# Side-chain chemistry of a minibinder against a RelE/ParE family toxin

A surface that mixes exposed hydrophobic side chains with charged ones poses a chemical problem: a binder must cover the nonpolar patches without stripping water from charges it cannot pair. The site considered here, formed by helices and strands of a type II toxin-antitoxin system RelE/ParE family toxin from Verrucomicrobiota, is such a surface. All structures and outcomes below are computed, and none rests on a binding measurement.

Target sequence: MAKKLVISEEAESDLEDIWDYIAMDSPLKADRFIDQLFRKCLDLSELDGVGRQRNELYQGLLSLPHKKFVIFFTREKSKVNIVRILRGSRDLDPLFEDG

Starting binder, 82 residues: QKPPEVDYSPAWAIMNQIRKDARDGKIKTEEELAAAAAEELNEVFGEGGEDDEEEVEKAKTRLYRFLMRLLRGFLLALRAAQ

Folding the sequences together gives this model.
Amino acid sequence: MAKKLVISEEAESDLEDIWDYIAMDSPLKADRFIDQLFRKCLDLSELDGVGRQRNELYQGLLSLPHKKFVIFFTREKSKVNIVRILRGSRDLDPLFEDG
Amino acid sequence: QKPPEVDYSPAWAIMNQIRKDARDGKIKTEEELAAAAAEELNEVFGEGGEDDEEEVEKAKTRLYRFLMRLLRGFLLALRAAQ
């Protein structure tokens, strides 16, 4: 069953940052990579049971790697919410904790 | 407080089409880009004035801003490379 795909404001900014970074080398390469990322996000809205649980970061958070990046999302009955799309080498604890 | 729940799945096809048109030289200015994005969103969501008009308008506005955030940079970078 396909779910609604919701993208957070922060994840939108992440996508823009990724595009900008790659586009310095090649706009066509950046275009292709964003296409791949967005396709992965769509796949998450169409498939159940995909994603590694990351409750240590935030209750209900799931992750799926794609190349050097990790898609962080939550899944509910009728929607998938893309929370962040971050480089896999980043220290993640500060990004998901508030004081 | 949860964010607005706009379905982004239509944005995939719209973004791909606009990027293709820009690469093909059919969209050369930000004004043409904005018009293309608005046209594609109207194709998907309708012109408005229907039931759920407020919700449709919010979805179109949110997706329009999302599309323009990604596509404006693409267009400028593509033009600079030529």

In the starting model, the binder's N-terminal loop and the start of helix 1 lie along a target strand, with binder Y8 hydrogen-bonded backbone to backbone with target L5. Binder helices 1 and 3 meet the target's helices around F38 and several acidic residues. Edits always refer to the binder, and each round begins from the best design so far.

## Round 1: W12R/R19E

With W12R/R19E, both in helix 1, predicted binding suffers, and the edits are dropped. W12 originally rests against target D35, F38, R39 and L42, while R19 forms salt bridges with target D31 and D35. The variant has no reliable pose, so its contacts are unknown. Either edit could be responsible: one puts a positive charge near target R39, the other a negative charge beside the aspartates.

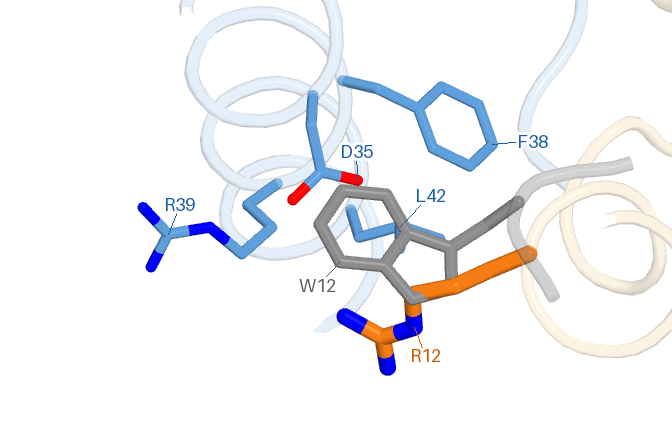
W12R beside target D35, F38, R39 and L42, with the old side chain in gray, the new one in orange and target residues in blue, as in all close-ups. Each close-up shows one of several predicted models, with close polar atoms joined by dashes; the text follows the consensus of the predictions, so the two can differ.

## Round 2: G73I/L78F

The G73I/L78F variant, altered in helix 3, looks in the model like neither a better nor a worse binder than the best design so far, and is not kept. G73 only grazes target W19, whereas I73 lies against target W19, A30, D31 and I34. Position 78 has no lasting contact either way. Losses elsewhere, including binder R62's salt bridge to target E9 and binder F74's contact with target D31, may offset the added packing.

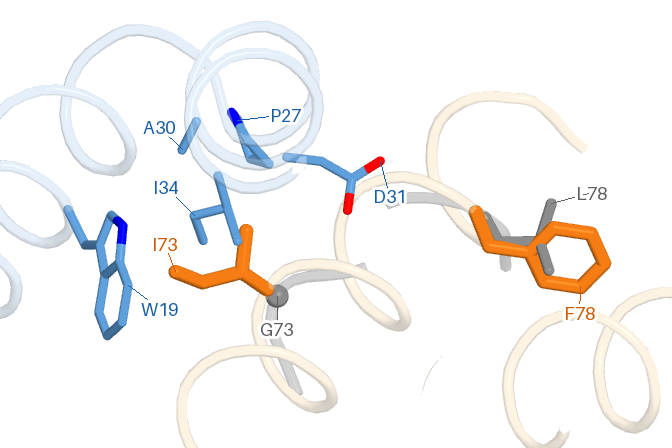
G73I/L78F near target W19, P27, A30, D31 and I34, with the old binder laid onto the new pose.

## Round 3: W12Y/R23A

The W12Y/R23A variant is predicted to bind the target better and becomes the best design so far. In helix 1, Y12 preserves tryptophan's packing against target F38, R39 and L42 and adds a hydrogen bond to D35. A23 gives up arginine's salt bridge to target D31, which now hydrogen-bonds to the backbone of binder G73 and F74. Binder L76 also reaches target P27. Removing the arginine may free D31 for these backbone partners, but neither edit is tested alone.

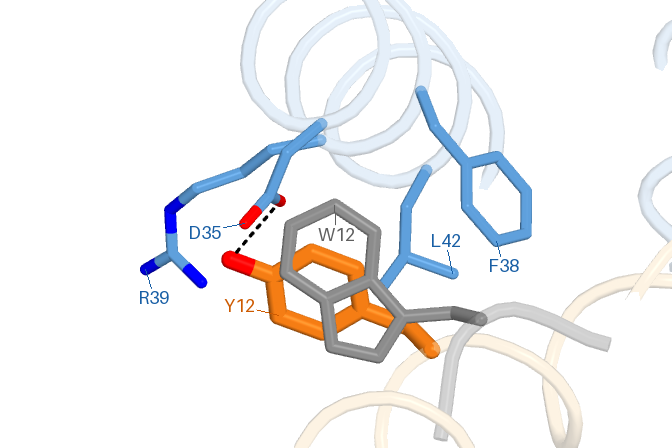
W12Y beside target D35, F38, R39 and L42.

## Round 4: D7R/L70I

According to the structural model, D7R/L70I greatly decreases binding, and it is discarded. D7, in the N-terminal loop, lies against target K4 and hydrogen-bonds to the L5 backbone; L70, in helix 3, touches target F38. No dependable pose emerges for the variant. Arginine could be repelled by K4, and isoleucine's branch near the backbone could spoil the fit against F38.

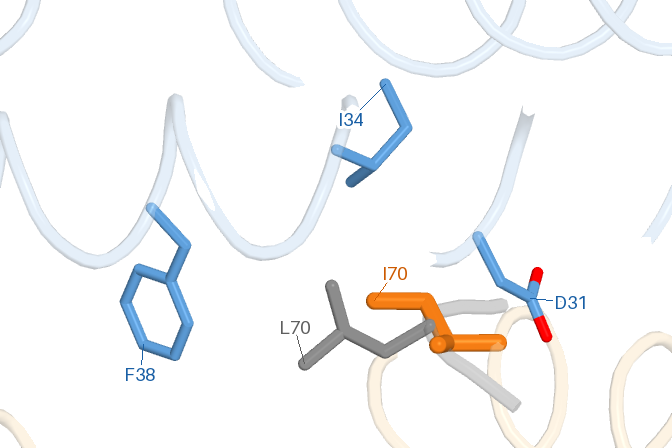
L70I near target D31, I34 and F38, with the variant laid onto the earlier design's pose.

## Round 5: D7E/R72N

Put simply, D7E/R72N is expected to make the binder stick much less tightly, and it is not carried forward. R72, in helix 3, lies against target W19 and forms a salt bridge with D20, a combination that short, neutral asparagine is unlikely to reproduce. Glutamate keeps the charge at position 7 but may overshoot the target L5 backbone. The variant's placement is too uncertain to check either idea.

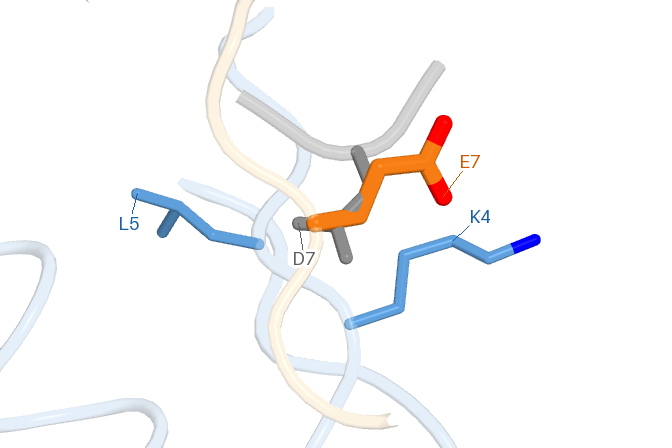
D7E beside target K4 and L5.

## Round 6: Y8I/R72H

Y8I/R72H renders the binder less potent in predicted binding and is set aside. Y8, in helix 1, contacts target L5, V6, I7, E12 and F38. Isoleucine retains the backbone pairing with L5 but loses V6 and E12, including the hydrogen bond to E12. H72 holds neither target W19 nor D20, and the binder's backbone bonds to target D31 also disappear. Both replacements plausibly lack the necessary reach.

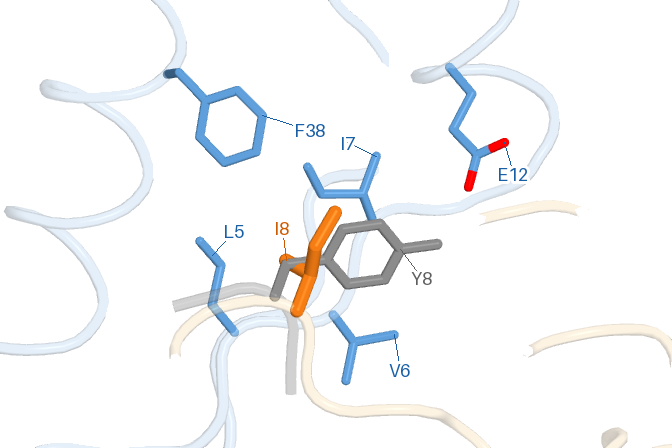
Y8I among target L5, V6, I7, E12 and F38.

## Round 7: D7E/A77I

With D7E/A77I, computed binding suffers severely; the variant is rejected and has no trustworthy pose. A77, in helix 3, sits against target L28, where isoleucine may be too bulky. However, D7E has now accompanied a large loss with two different partners, which suggests that aspartate's short reach to the target L5 backbone matters.

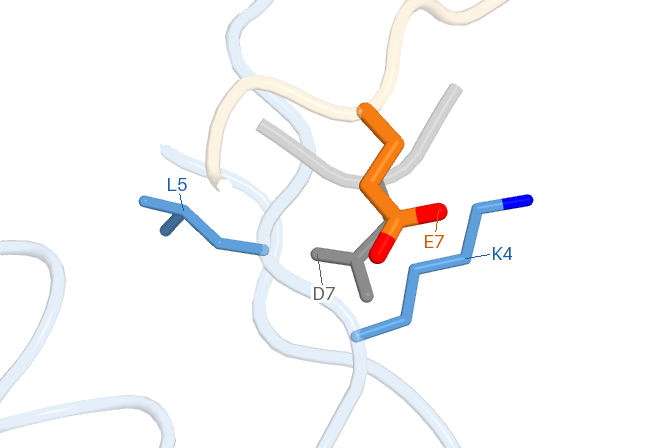
D7E next to target K4 and L5.

## Round 8: Y8W/F74H

The Y8W/F74H variant looks like a worse binder in the model than the best design so far, which stays in place. W8 keeps tyrosine's packing and backbone pairing but loses the hydrogen bond to target E12. In helix 3, H74 keeps the backbone bond to target D31 and adds one from its side chain. Both replacements of Y8 forfeit the E12 bond, pointing to a role for the tyrosine hydroxyl, although neither is tested alone.

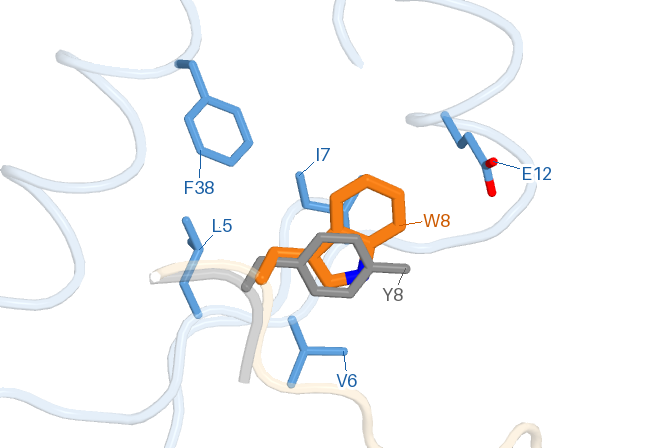
Y8W among target L5, V6, I7, E12 and F38.

## Round 9: F66I/A77L

The F66I/A77L variant, altered in helix 3, is predicted to bind the target worse and is dropped. F66 spans target I7, E12, L15 and F38, whereas I66 maintains no contact. L77 touches target L28 just as alanine does. The likelier cause is thus the loss of the phenyl ring, which reaches a largely nonpolar patch that isoleucine does not.

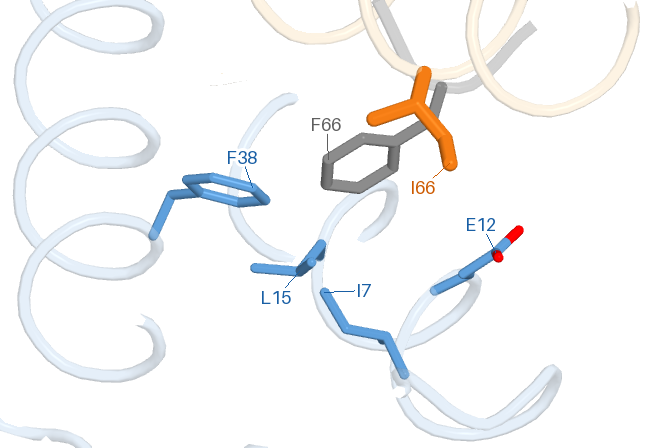
F66I near target I7, E12, L15 and F38.

## Round 10: D7V/L76M

According to the structural model, D7V/L76M sharply decreases binding, so it is not retained. The variant cannot be placed reliably. Valine has neither a charge to complement target K4 nor a side-chain oxygen to bond with the L5 backbone. L76, in helix 3, rests on target P27; methionine seems the milder change, though its effect is not isolated.

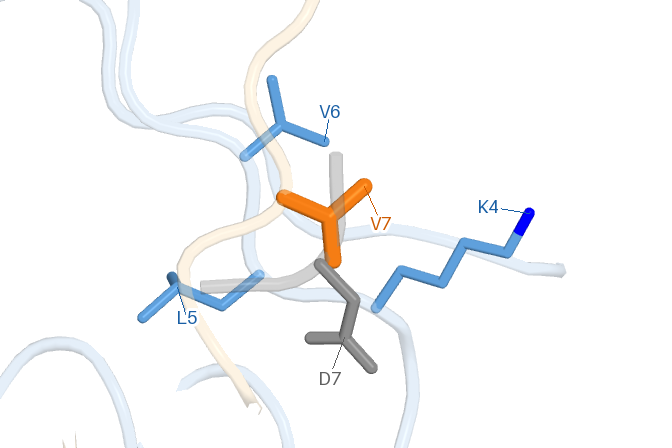
D7V beside target K4, L5 and V6.

## Round 11: R62K/F74L

Put simply, R62K/F74L is predicted to make the binder stick more tightly, and both helix 3 edits are carried forward. R62's salt bridge to target E12 gives way to a marginal contact from K62. L74 makes the same backbone hydrogen bond to target D31 as phenylalanine. These contacts do not explain the gain, but they suggest that neither this salt bridge nor the ring is essential.

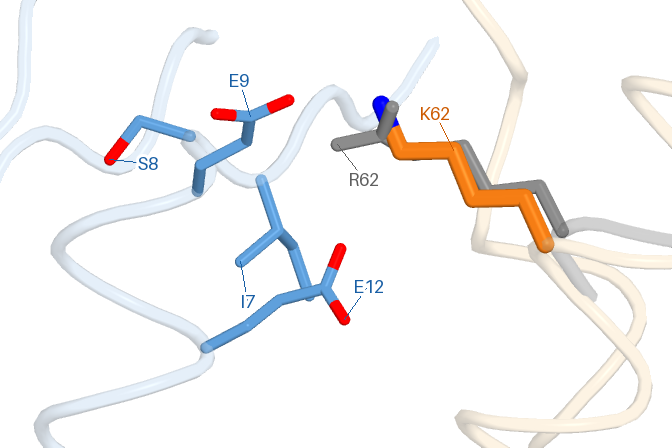
R62K near target I7, S8, E9 and E12.

## Round 12: L70Q/L74A

L70Q/L74A renders the binder less potent in computed binding, and both leucines stay. Q70 loses leucine's contact with target F38 and only brushes D31 and I34, while A74 retains the backbone bond to D31. Binder Y8 and M15 gain contact with F38, apparently without compensating. A polar amide probably suits this hydrophobic spot poorly, though trimming L74 may also contribute.

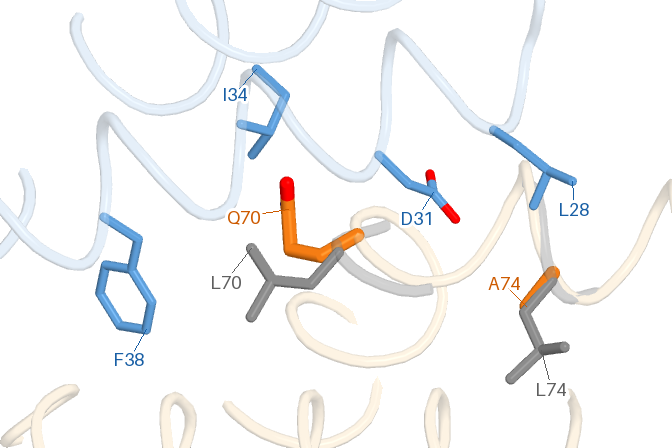
L70Q/L74A near target L28, D31, I34 and F38.

## Round 13: E5Q/R72I

With E5Q/R72I, predicted binding suffers, and the pair is discarded. In the N-terminal loop, Q5 still touches target V6 and K79, but glutamate's salt bridge to K79 becomes a hydrogen bond. I72 loses arginine's hold on target W19 and D20. Each edit removes a charge pair, so either could account for the decline.

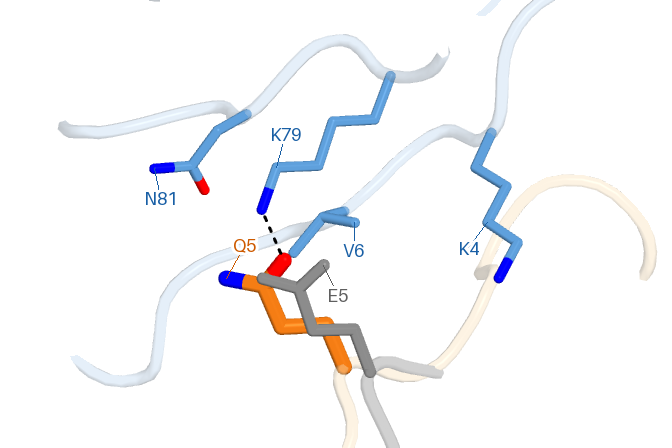
E5Q near target K4, V6, K79 and N81.

## Round 14: A11Q/R19Y

The A11Q/R19Y variant, altered in helix 1, looks like a far worse binder in the model and is not kept. Q11 touches target F38 as alanine does, but brings a polar group to that ring. Y19 trades arginine's salt bridge with target D35 for packing and a hydrogen bond at D31. Together with round 1, this suggests that these aspartates favor a positive partner.

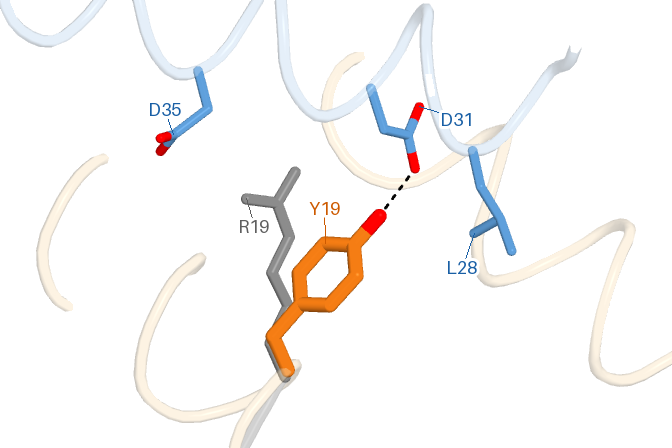
R19Y near target L28, D31 and D35.

## Round 15: Y12K/G73H

The Y12K/G73H variant is expected to bind the target much worse and is rejected. K12 still contacts target F38, R39 and L42, but, like arginine in round 1, replaces a ring with a positive charge near R39. H73 reaches target W19 and P27, while binder positions 73 and 74 lose their backbone bonds to target D31 and binder L76 leaves P27. Bulk alone is an incomplete explanation, since the round 2 variant tolerates I73.

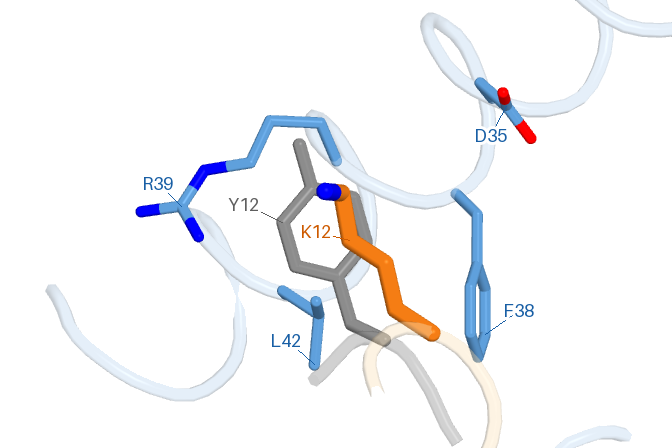
Y12K beside target D35, F38, R39 and L42.

## Round 16: Y12W/L71M

According to the structural model, Y12W/L71M increases binding, and it becomes the best design so far. The restored tryptophan adds target D35 to tyrosine's contacts with F38, R39 and L42. In helix 3, M71 only skims target D31, as leucine does. Binder R19 gains a salt bridge to D31, while binder F66 loses target E12 and L15. The broader ring may help, but the opposite swap also accompanies a gain in round 3, so neither ring is shown to be superior.

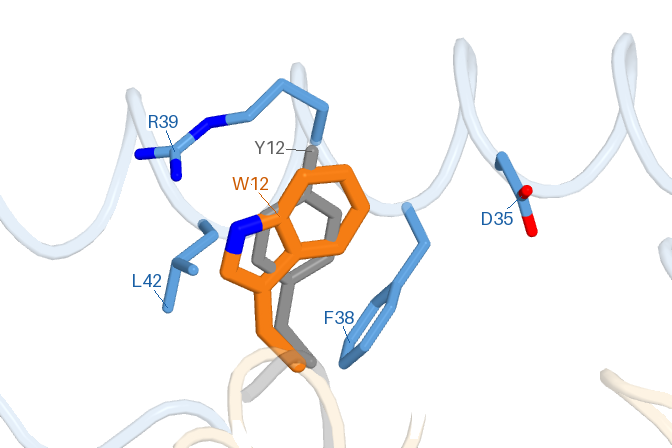
Y12W beside target D35, F38, R39 and L42.

## Round 17: M15A/E31D

Put simply, M15A/E31D leaves the binder sticking about as before in the prediction, and it is not adopted. In helix 1, A15 loses methionine's contact with target D35, which gains hydrogen bonds from binder W12 and N16. Binder R19 loses its salt bridge to target D31. Binder position 31, in helix 2, has no stable target contact in either form. The gains and losses may roughly cancel.

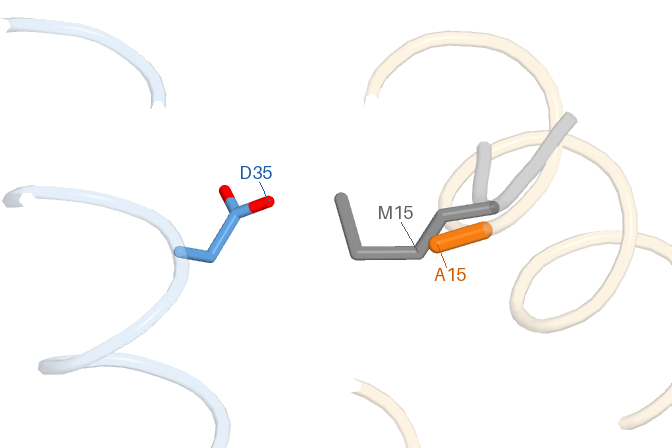
M15A beside target D35.

## Round 18: D7N/L33M

D7N/L33M renders the binder less potent in predicted binding and is dropped. N7 keeps aspartate's contact with target K4 and its hydrogen bond to the L5 backbone. Position 33, in helix 2, stays clear of the target. Asparagine is the only replacement of D7 to appear in a reliably placed variant, suggesting that shape preserves the bond while the negative charge adds attraction to K4. An indirect effect of L33M remains possible.

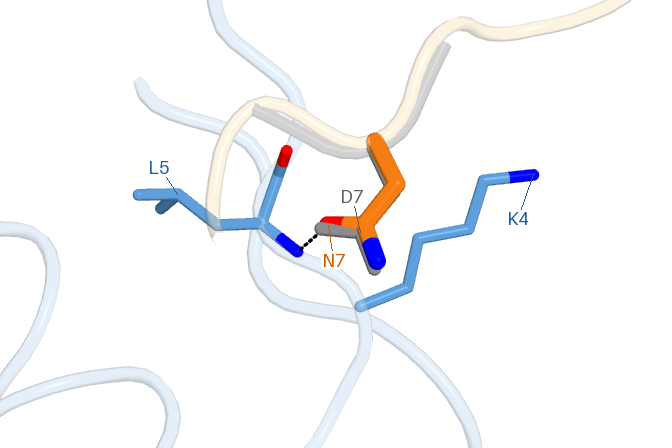
D7N beside target K4 and L5.

## The resulting design

The best design overall comes from round 16 and differs from the start by R23A/R62K/L71M/F74L, position 12 having returned to tryptophan. It is predicted to bind far better than the start, and its interface is modelled with confidence.

Final sequence: QKPPEVDYSPAWAIMNQIRKDAADGKIKTEEELAAAAAEELNEVFGEGGEDDEEEVEKAKTKLYRFLMRLMRGLLLALRAAQ

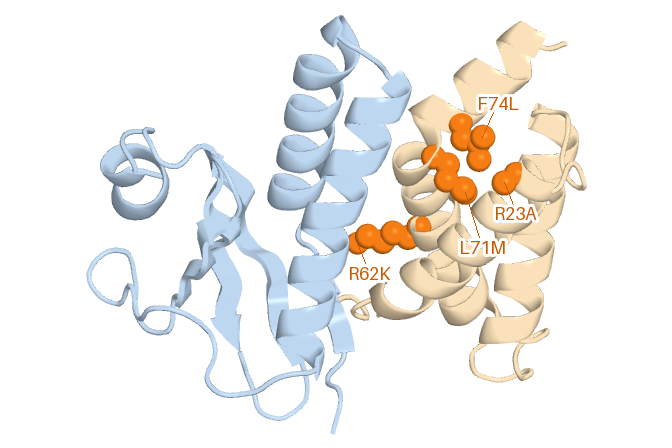
The whole final complex, with the target in pale blue, the binder in pale orange and side chains that differ from the start as orange spheres.

## What the target wants from a binder

Because edits come in pairs, these preferences are inferences. Along the target's strands, the predictions favor binder E5 paired with target K79, the short, acidic D7 at target K4 and L5, and Y8, which combines backbone pairing with a hydrogen bond to target E12.

Around target F38, they favor an aromatic ring at binder position 12, together with nonpolar A11, F66 and L70. On the acidic surface, they favor binder R19 against target D31 and D35, and binder R72 against target W19 and D20. Binder R69 pairs with target E12 and E16 but is never varied. The backbone of binder G73 and L74 engages target D31, with binder L76 resting on target P27. The arginines at binder positions 23 and 62 appear dispensable, as does M15.

The predictions argue against replacing binder D7, Y8, R19 or R72, against a positive charge at position 12, against losing the ring at 66, and against polar side chains at 11 or 70. Enlarging binder G73 or A77 brings no predicted benefit in the pairs tried.